Editing a minibinder against a Robertkochia thioredoxin

The target is a thioredoxin from Robertkochia.

Target sequence: MNSVEGILFSGKNCGICTALKPKLSEVMNTYPGIDYRVVIAEEDPALAASHTVFNVPVLLILAEGREFRRYHGAFSLNEVKNDIDRLLSLMGD

Starting binder: DEEDEERRRILKERLIAFIQFYWKFKAYAEEGSDEAREIYRKIREKLLILERIYKEDPKGFPLEFLEEILEFIRLFYEFLRLIESQ

Computed backbone of the complex, before any changes:
């Protein structure tokens, strides 16, 4: 019922994105209730622009369609996990 | 006021349009001349500034935001002229 989404905006020729993707996927797989996807910004410019994303990587965590957290660059996966845990606790999950 | 809210909405729509352009034409810039890549790099730097200004005061009317938009438009036309000459 309650929806939590994760969107990783990635890009072509992005070394940080390449290193981050498998690690973040492992983290997000521990949250089966989160709808997680990776978007290549060059392949969907309108979606990236609608979220004001113009550099990569950027991870968005959305709750009920609204932005809960935004992480850019080389961000901490532990911080992401802590924030998701807090969010799910607040939503009674 | 109402005119201030309308101006802010227009500025945000401009930022979104600029970001969409940035991603849409990135491949052309990366495969283009050194000059095209350099102009596109400057456009990216401009977008970083616009995003920061917008996030810090999305309801304000900073002259910096207008100045950065005008410079972006100039850079955008320079880029279009270069890729059109291909």
């Amino acid at each position: 019922m309650n929806s939590v989404e994760g969107i990783l905006f990635s890009g072509k020729n992005c070394g940080i994105c390449t290193a981050l993707k498998p690690k973040l996927s492992e983290v997000m797989n521990t949250y089966p209730g989160i709808d997680y996807r990776v978007v290549i910004a060059e392949e969907d410019p309108a979606l990236a622009a609608s979220h004001t994303v113009f550099n990569v990587p950027v991870l968005l965590i959305l709750a009920e369609g609204r932005e809960f957290r935004r992480y850019h660059g080389a961000f901490s996966l532990n911080e992401v996990k802590n924030d998701i845990d807090r969010l799910l606790s607040l939503m009674g999950d | 006021d109402e005119e201030d809210e309308e101006r802010r909405r227009i500025l945000k729509e401009r930022l979104i349009a600029f970001i969409q352009f940035y991603w849409k034409f990135k491949a052309y810039a990366e495969e283009g001349s050194d000059e095209a890549r350099e102009i596109y790099r400057k456009i990216r730097e401009k977008l970083l500034i616009l995003e920061r200004i917008y996030k810090e005061d999305p309801k304000g009317f900073p002259l910096e935001f207008l100045e950065e938009i005008l410079e972006f438009i100039r850079l955008f036309y320079e880029f279009l002229r270069l890729i059109e000459s291909q």

All structures and changes in binding described here are computed, not measured.

Round 1 tries Q20I+W23T+L47Y+E51Y on the starting binder, the first parent, and the predicted effect is strongly negative. In the parent, binder W23 lies against target A41, E42, P45 and V53 through V56, and hydrogen bonds to the V53 backbone. Binder Q20 covers target P45 and A46, while L47 and E51 touch target F54. The variant has no reliable bound model. Threonine cannot span the surface a tryptophan covers, a plausible cause, though any of the edits could contribute.

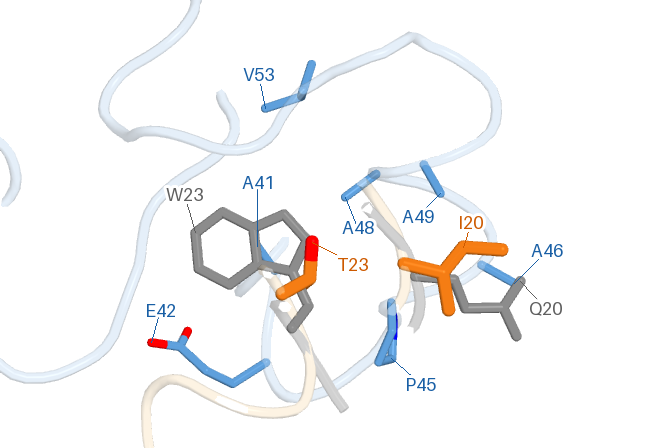
W23T and Q20I overlaid on the parent's pose near target E42, P45 and A46, with old side chains gray, new ones orange and target residues blue. Throughout, dashed lines are the polar contacts of just the one model drawn; the text goes by what most predictions agree on, which may be fewer bonds.

Round 2, I16R+W23V+R44E+K55R, gives a large predicted loss and again no dependable complex. Valine lacks both the broad ring and the hydrogen bond donor of W23. Arginine also puts a charge where binder I16 met the methyl group of target A49, a poor chemical match.

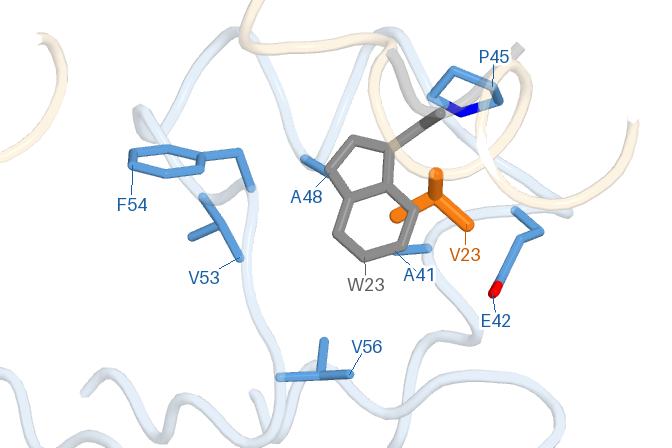
W23V overlaid on the parent's pose, with target A41, P45, V53 and F54.

In round 3, I19T+W23Y+E30R+K55E is a much poorer predicted binder, and its placement is uncertain. Binder I19 normally fits against target A49, T52 and F54, and threonine is smaller and more polar. Keeping an aromatic ring at position 23 is not enough in this combination.

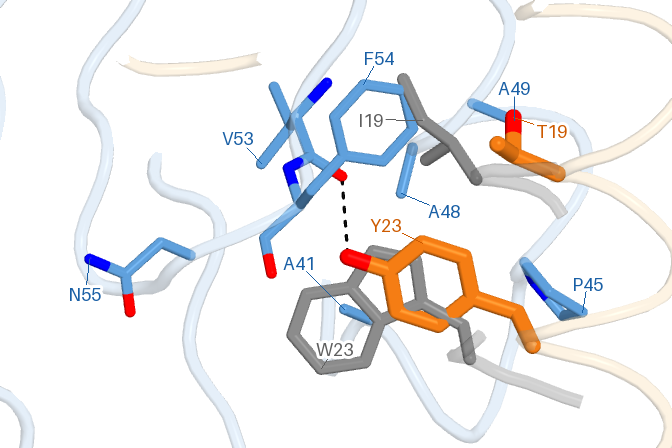
W23Y and I19T beside target P45, A49, V53 and F54.

Round 4 brings I16F+Y22Q+R44L+L47Y, which is expected to reduce affinity sharply. W23 is intact, yet no convincing pose emerges, so other positions matter too. Binder Y22 and L47 both flank target F54. Removing one ring and adding another may spoil the fit around it.

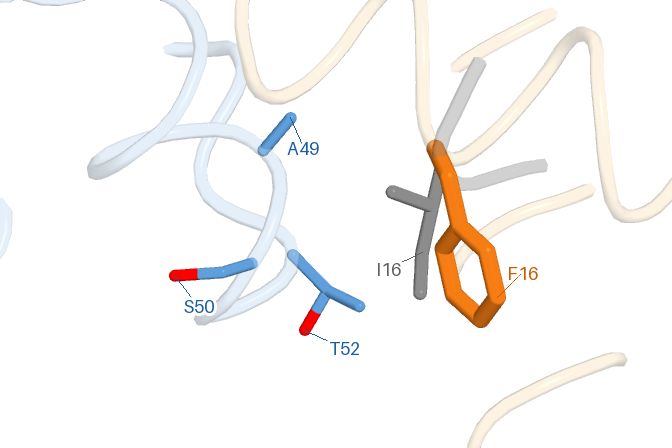
I16F overlaid on the parent's pose, near target A49, S50 and T52.

Round 5 tests E51R alone, and predicted binding is essentially unchanged. The arginine keeps the contact with target F54 and adds a hydrogen bond to the backbone of target T52, but it also brings positive charge near target R70. These effects may cancel. The parent stays.

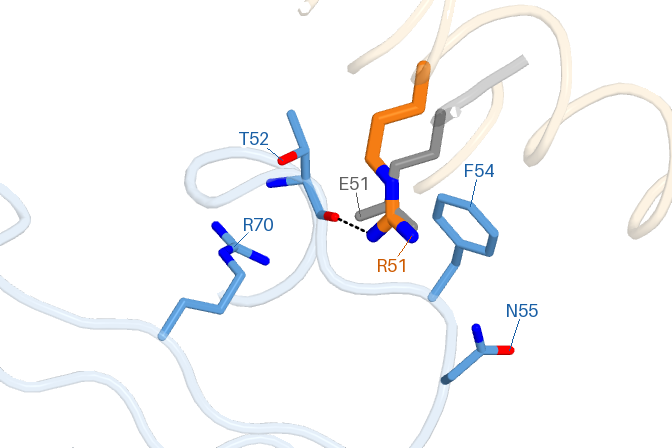
E51R with target T52, F54, N55 and R70.

For K55E, in round 6, the predicted effect is neutral. Binder K55 sits near the like charge of target R70. Glutamate removes that pairing but makes no lasting contact of its own, suggesting that the repulsion costs little. The edit is not kept.

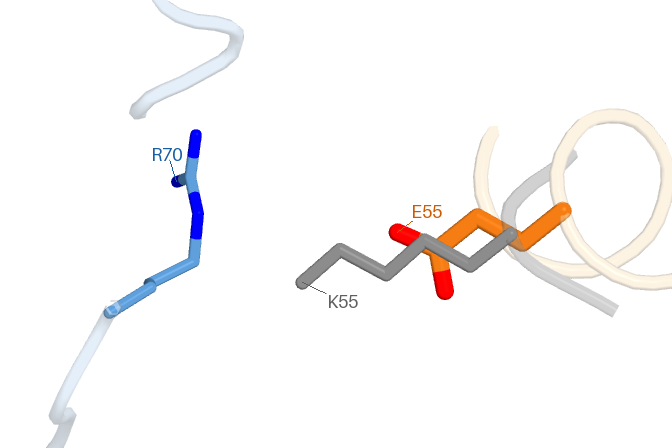
K55E and target R70.

Round 7 combines I16M+K24V+R44L+E51V, for a large predicted loss. In the parent, binder I16 and E51 rest against target A49 and F54, while K24 and R44 only graze the target. With no trustworthy model of the variant, the cause is unclear, but adding greasy side chains around the interface does not help here.

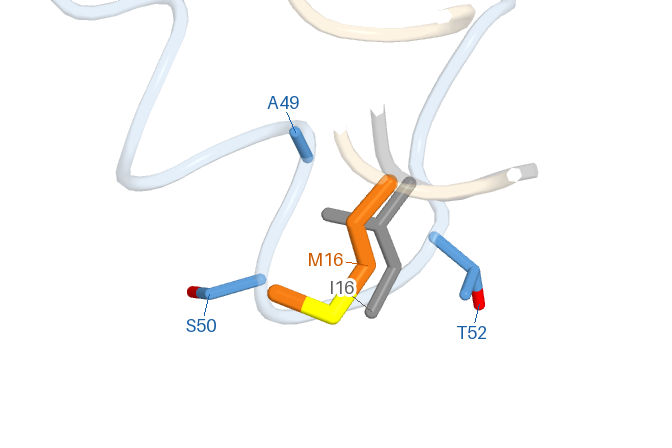
I16M near target A49, S50 and T52.

With I16M+Q20R+R44Q+L48F, round 8 yields a poorer predicted binder. Binder M16 reaches target S50 as well as A49, and R20 still covers target P45 and A46. However, Q44 loses the faint contact with target F54 and N55, and F48 only brushes F54, which the leucine met properly. A larger side chain need not fit more closely, and the looser fit at F54 may explain the loss.

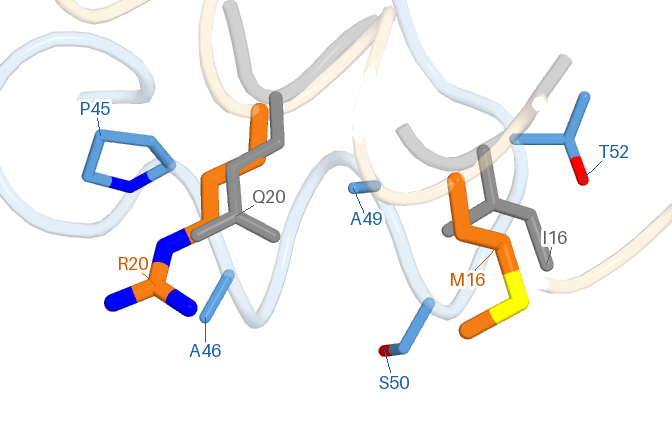
Q20R and I16M with target P45, A46, A49 and S50.

Round 9 makes the single edit Y22F, and the predicted effect is positive. Both rings lie against target F54, so the contacts alone do not explain the gain. The tyrosine hydroxyl has no evident partner on the target, and removing it may spare the cost of taking a polar group out of water. This variant becomes the parent.

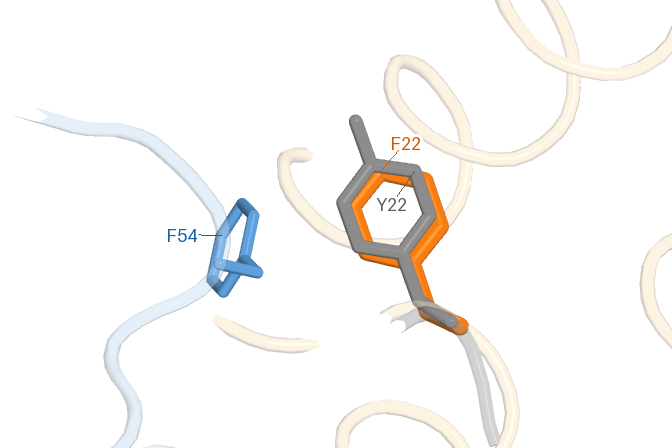
Y22F beside target F54.

In round 10, I19Q+E30A+L47M+L48Q is expected to reduce affinity greatly, and the complex cannot be modelled with confidence. Binder I19, L47 and L48 all border target F54. Two become polar glutamines and the third a flexible methionine, which probably weakens the nonpolar surface that receives the ring.

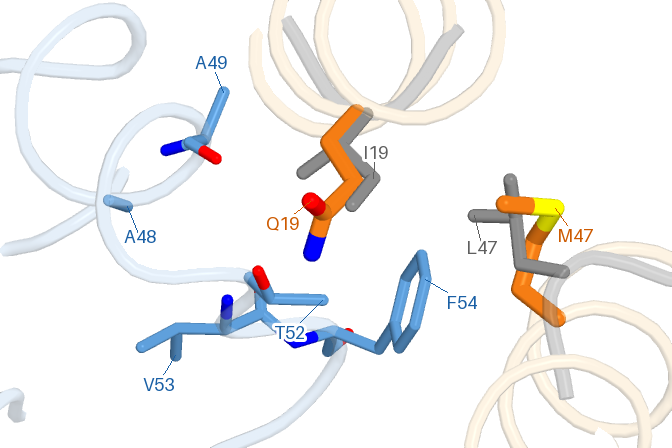
I19Q and L47M with target A49, T52, V53 and F54.

Round 11, W23V+K26V+E51K+P62V, produces a far poorer predicted binder with no settled pose. Besides the tryptophan, it gives up binder K26, which in this parent forms a salt bridge with target E42 and a hydrogen bond to the backbone of target K12. Every variant lacking W23 has fared badly, making that edit the leading suspect, although it is never tested alone.

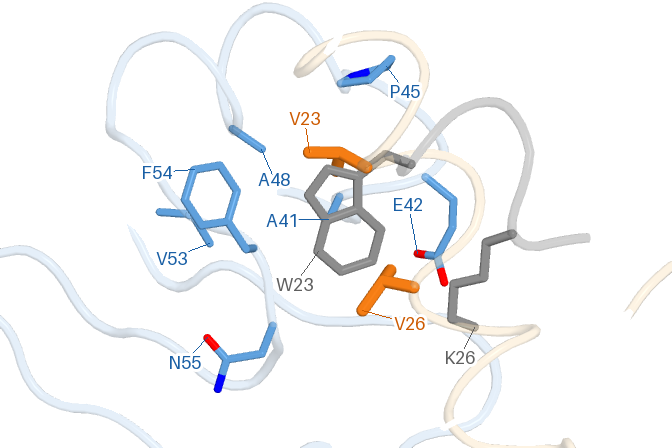
W23V and K26V near target A41, E42, P45 and V53.

The predicted effect of I19V+K24S+L47V+E51D in round 12 is strongly negative. Each side chain gets shorter: binder positions 19, 47 and 51 around target F54, and position 24 at target P45. No reliable complex is available to inspect, but trimming so many together could leave gaps, even where the chemistry is conserved.

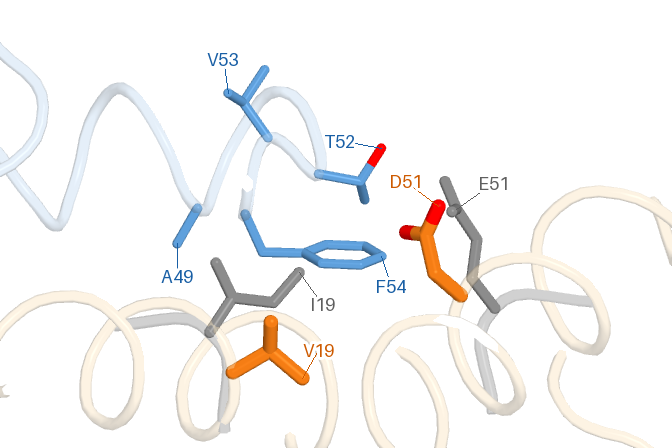
I19V and E51D overlaid on the parent's pose, with target A49, T52 and F54.

Round 13 introduces I16L+F22K+E30T+L48T, a large predicted loss that leaves the binding mode undefined. Lysine replaces the binder's F22 ring with a charged chain beside target F54, a likely mismatch. Leucine also changes the branching at binder position 16, against target A49 and S50, but its share is unknown.

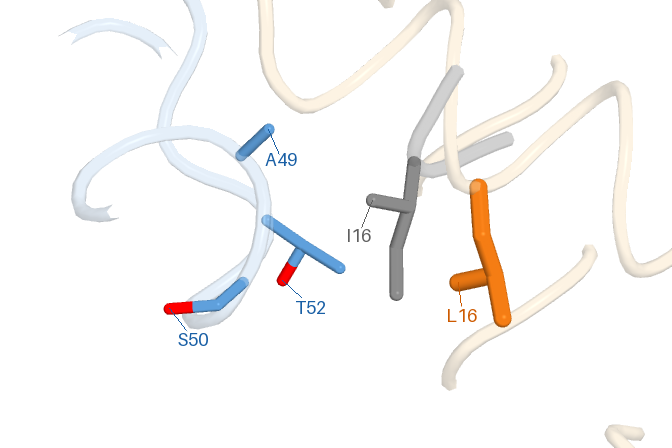
I16L overlaid on the parent's pose, beside target A49, S50 and T52.

Round 14 tries Q20E alone, and the result is a predicted loss. Glutamate touches target P45 and A46 just as glutamine does. The differences lie elsewhere: binder F22 and L48 lose contact with target F54, and L48 meets target N55 instead. In this background the edit appears to shift the binder and loosen its hold on F54.

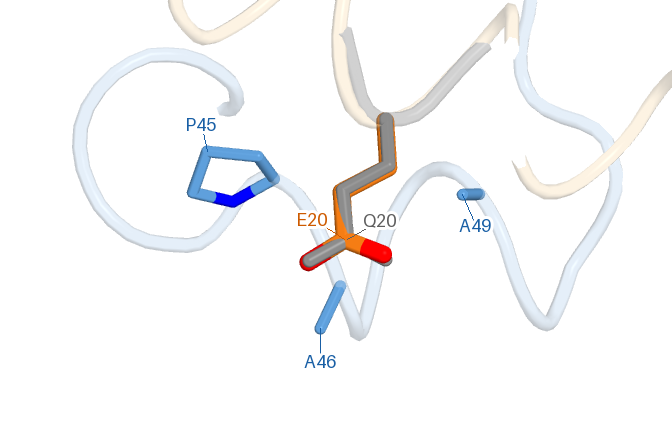
Q20E with target P45, A46 and A49.

In round 15, Q20E+F21I+K26V+E51N is a better predicted binder. Binder E20 stays on target P45 and A46, and N51 keeps the contact with target F54. V26 still touches target E42 but gives up the lysine's salt bridge and hydrogen bond. Position 21 is off the interface before and after. These contacts offer no clear reason for the gain. Since Q20E alone is unfavorable, the other edits must offset it or change its effect. All four pass into the new parent.

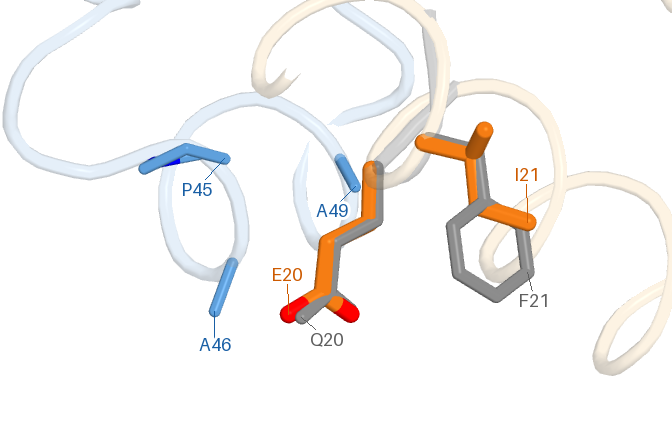
Q20E and F21I, with target P45, A46 and A49.

Round 16, R14I+L48S+P62V+L82V, is expected to enhance affinity. Only binder position 48 contacts the target, and serine still touches target F54 as leucine did. Phenylalanine, glutamine and threonine at 48 all appeared in losing combinations, so no simple rule of size or polarity follows. The other edits might act through the binder's own fold, but the contacts cannot assign credit. The whole set is carried forward.

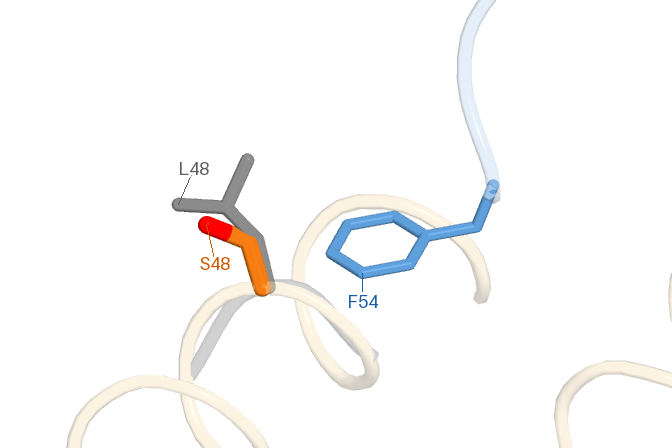
L48S next to target F54.

Round 17 applies I19V+E20Q+F22G+N51Y and gives a large predicted loss. Binder G22 no longer reaches target F54, and V19 loses target T52. New contacts do form, from binder Y51 and L15 to target T52 and from Q20 to target A49, but they do not compensate. Losing the F22 ring is a likely cause, and glycine may also destabilize the helix. The parent is retained.

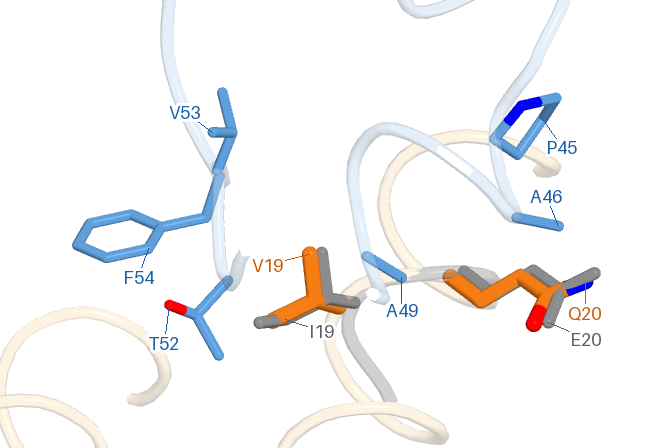
I19V and E20Q with target P45, A49, T52 and F54.

The best design is the one from round 16, a far better predicted binder than the start, with a confidently modelled interface. It carries R14I+Q20E+F21I+Y22F+K26V+L48S+E51N+P62V+L82V.

Final binder: DEEDEERRRILKEILIAFIEIFWKFVAYAEEGSDEAREIYRKIREKLSILNRIYKEDPKGFVLEFLEEILEFIRLFYEFLRVIESQ

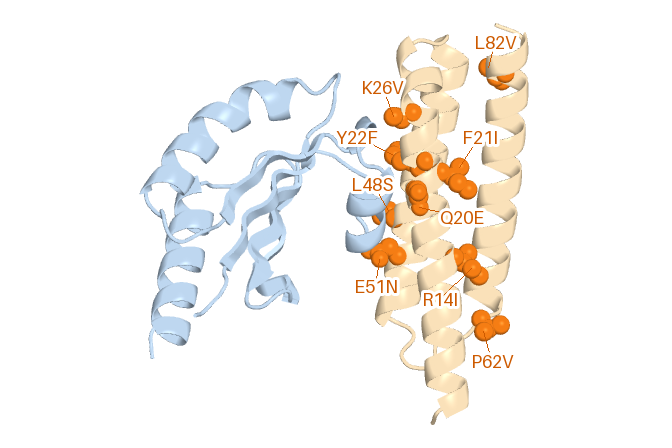
The final complex, with the target pale blue, the binder pale orange and the side chains that differ from the start as orange spheres.

The predictions favor a binder that surrounds target F54 and covers the neighboring helical patch from A41 to S50. Binder W23 bridges these regions, with a broad ring and a hydrogen bond to the target V53 backbone. At binder position 22, phenylalanine is preferred to tyrosine, the only gain traced to a single edit. The aliphatic I16, I19 and L47 are best retained against target A49 and F54. Every variant replacing one of them, or W23, is a poorer predicted binder, though always with other edits present.

The edges accept more variety. Binder S48 and N51 touch target F54 despite being small and polar, V26 can stand in for a salt bridge to target E42, and E20 is acceptable over target P45 and A46 only in combination. In the final model, binder R44 hydrogen bonds to the target F54 backbone and E30 to target N13, but neither is tested alone. Charge reversals near target R70 bring no predicted benefit. The changes to avoid are shrinking W23, removing the ring at 22, and shortening or adding polarity to the aliphatic core, even when new contacts appear elsewhere.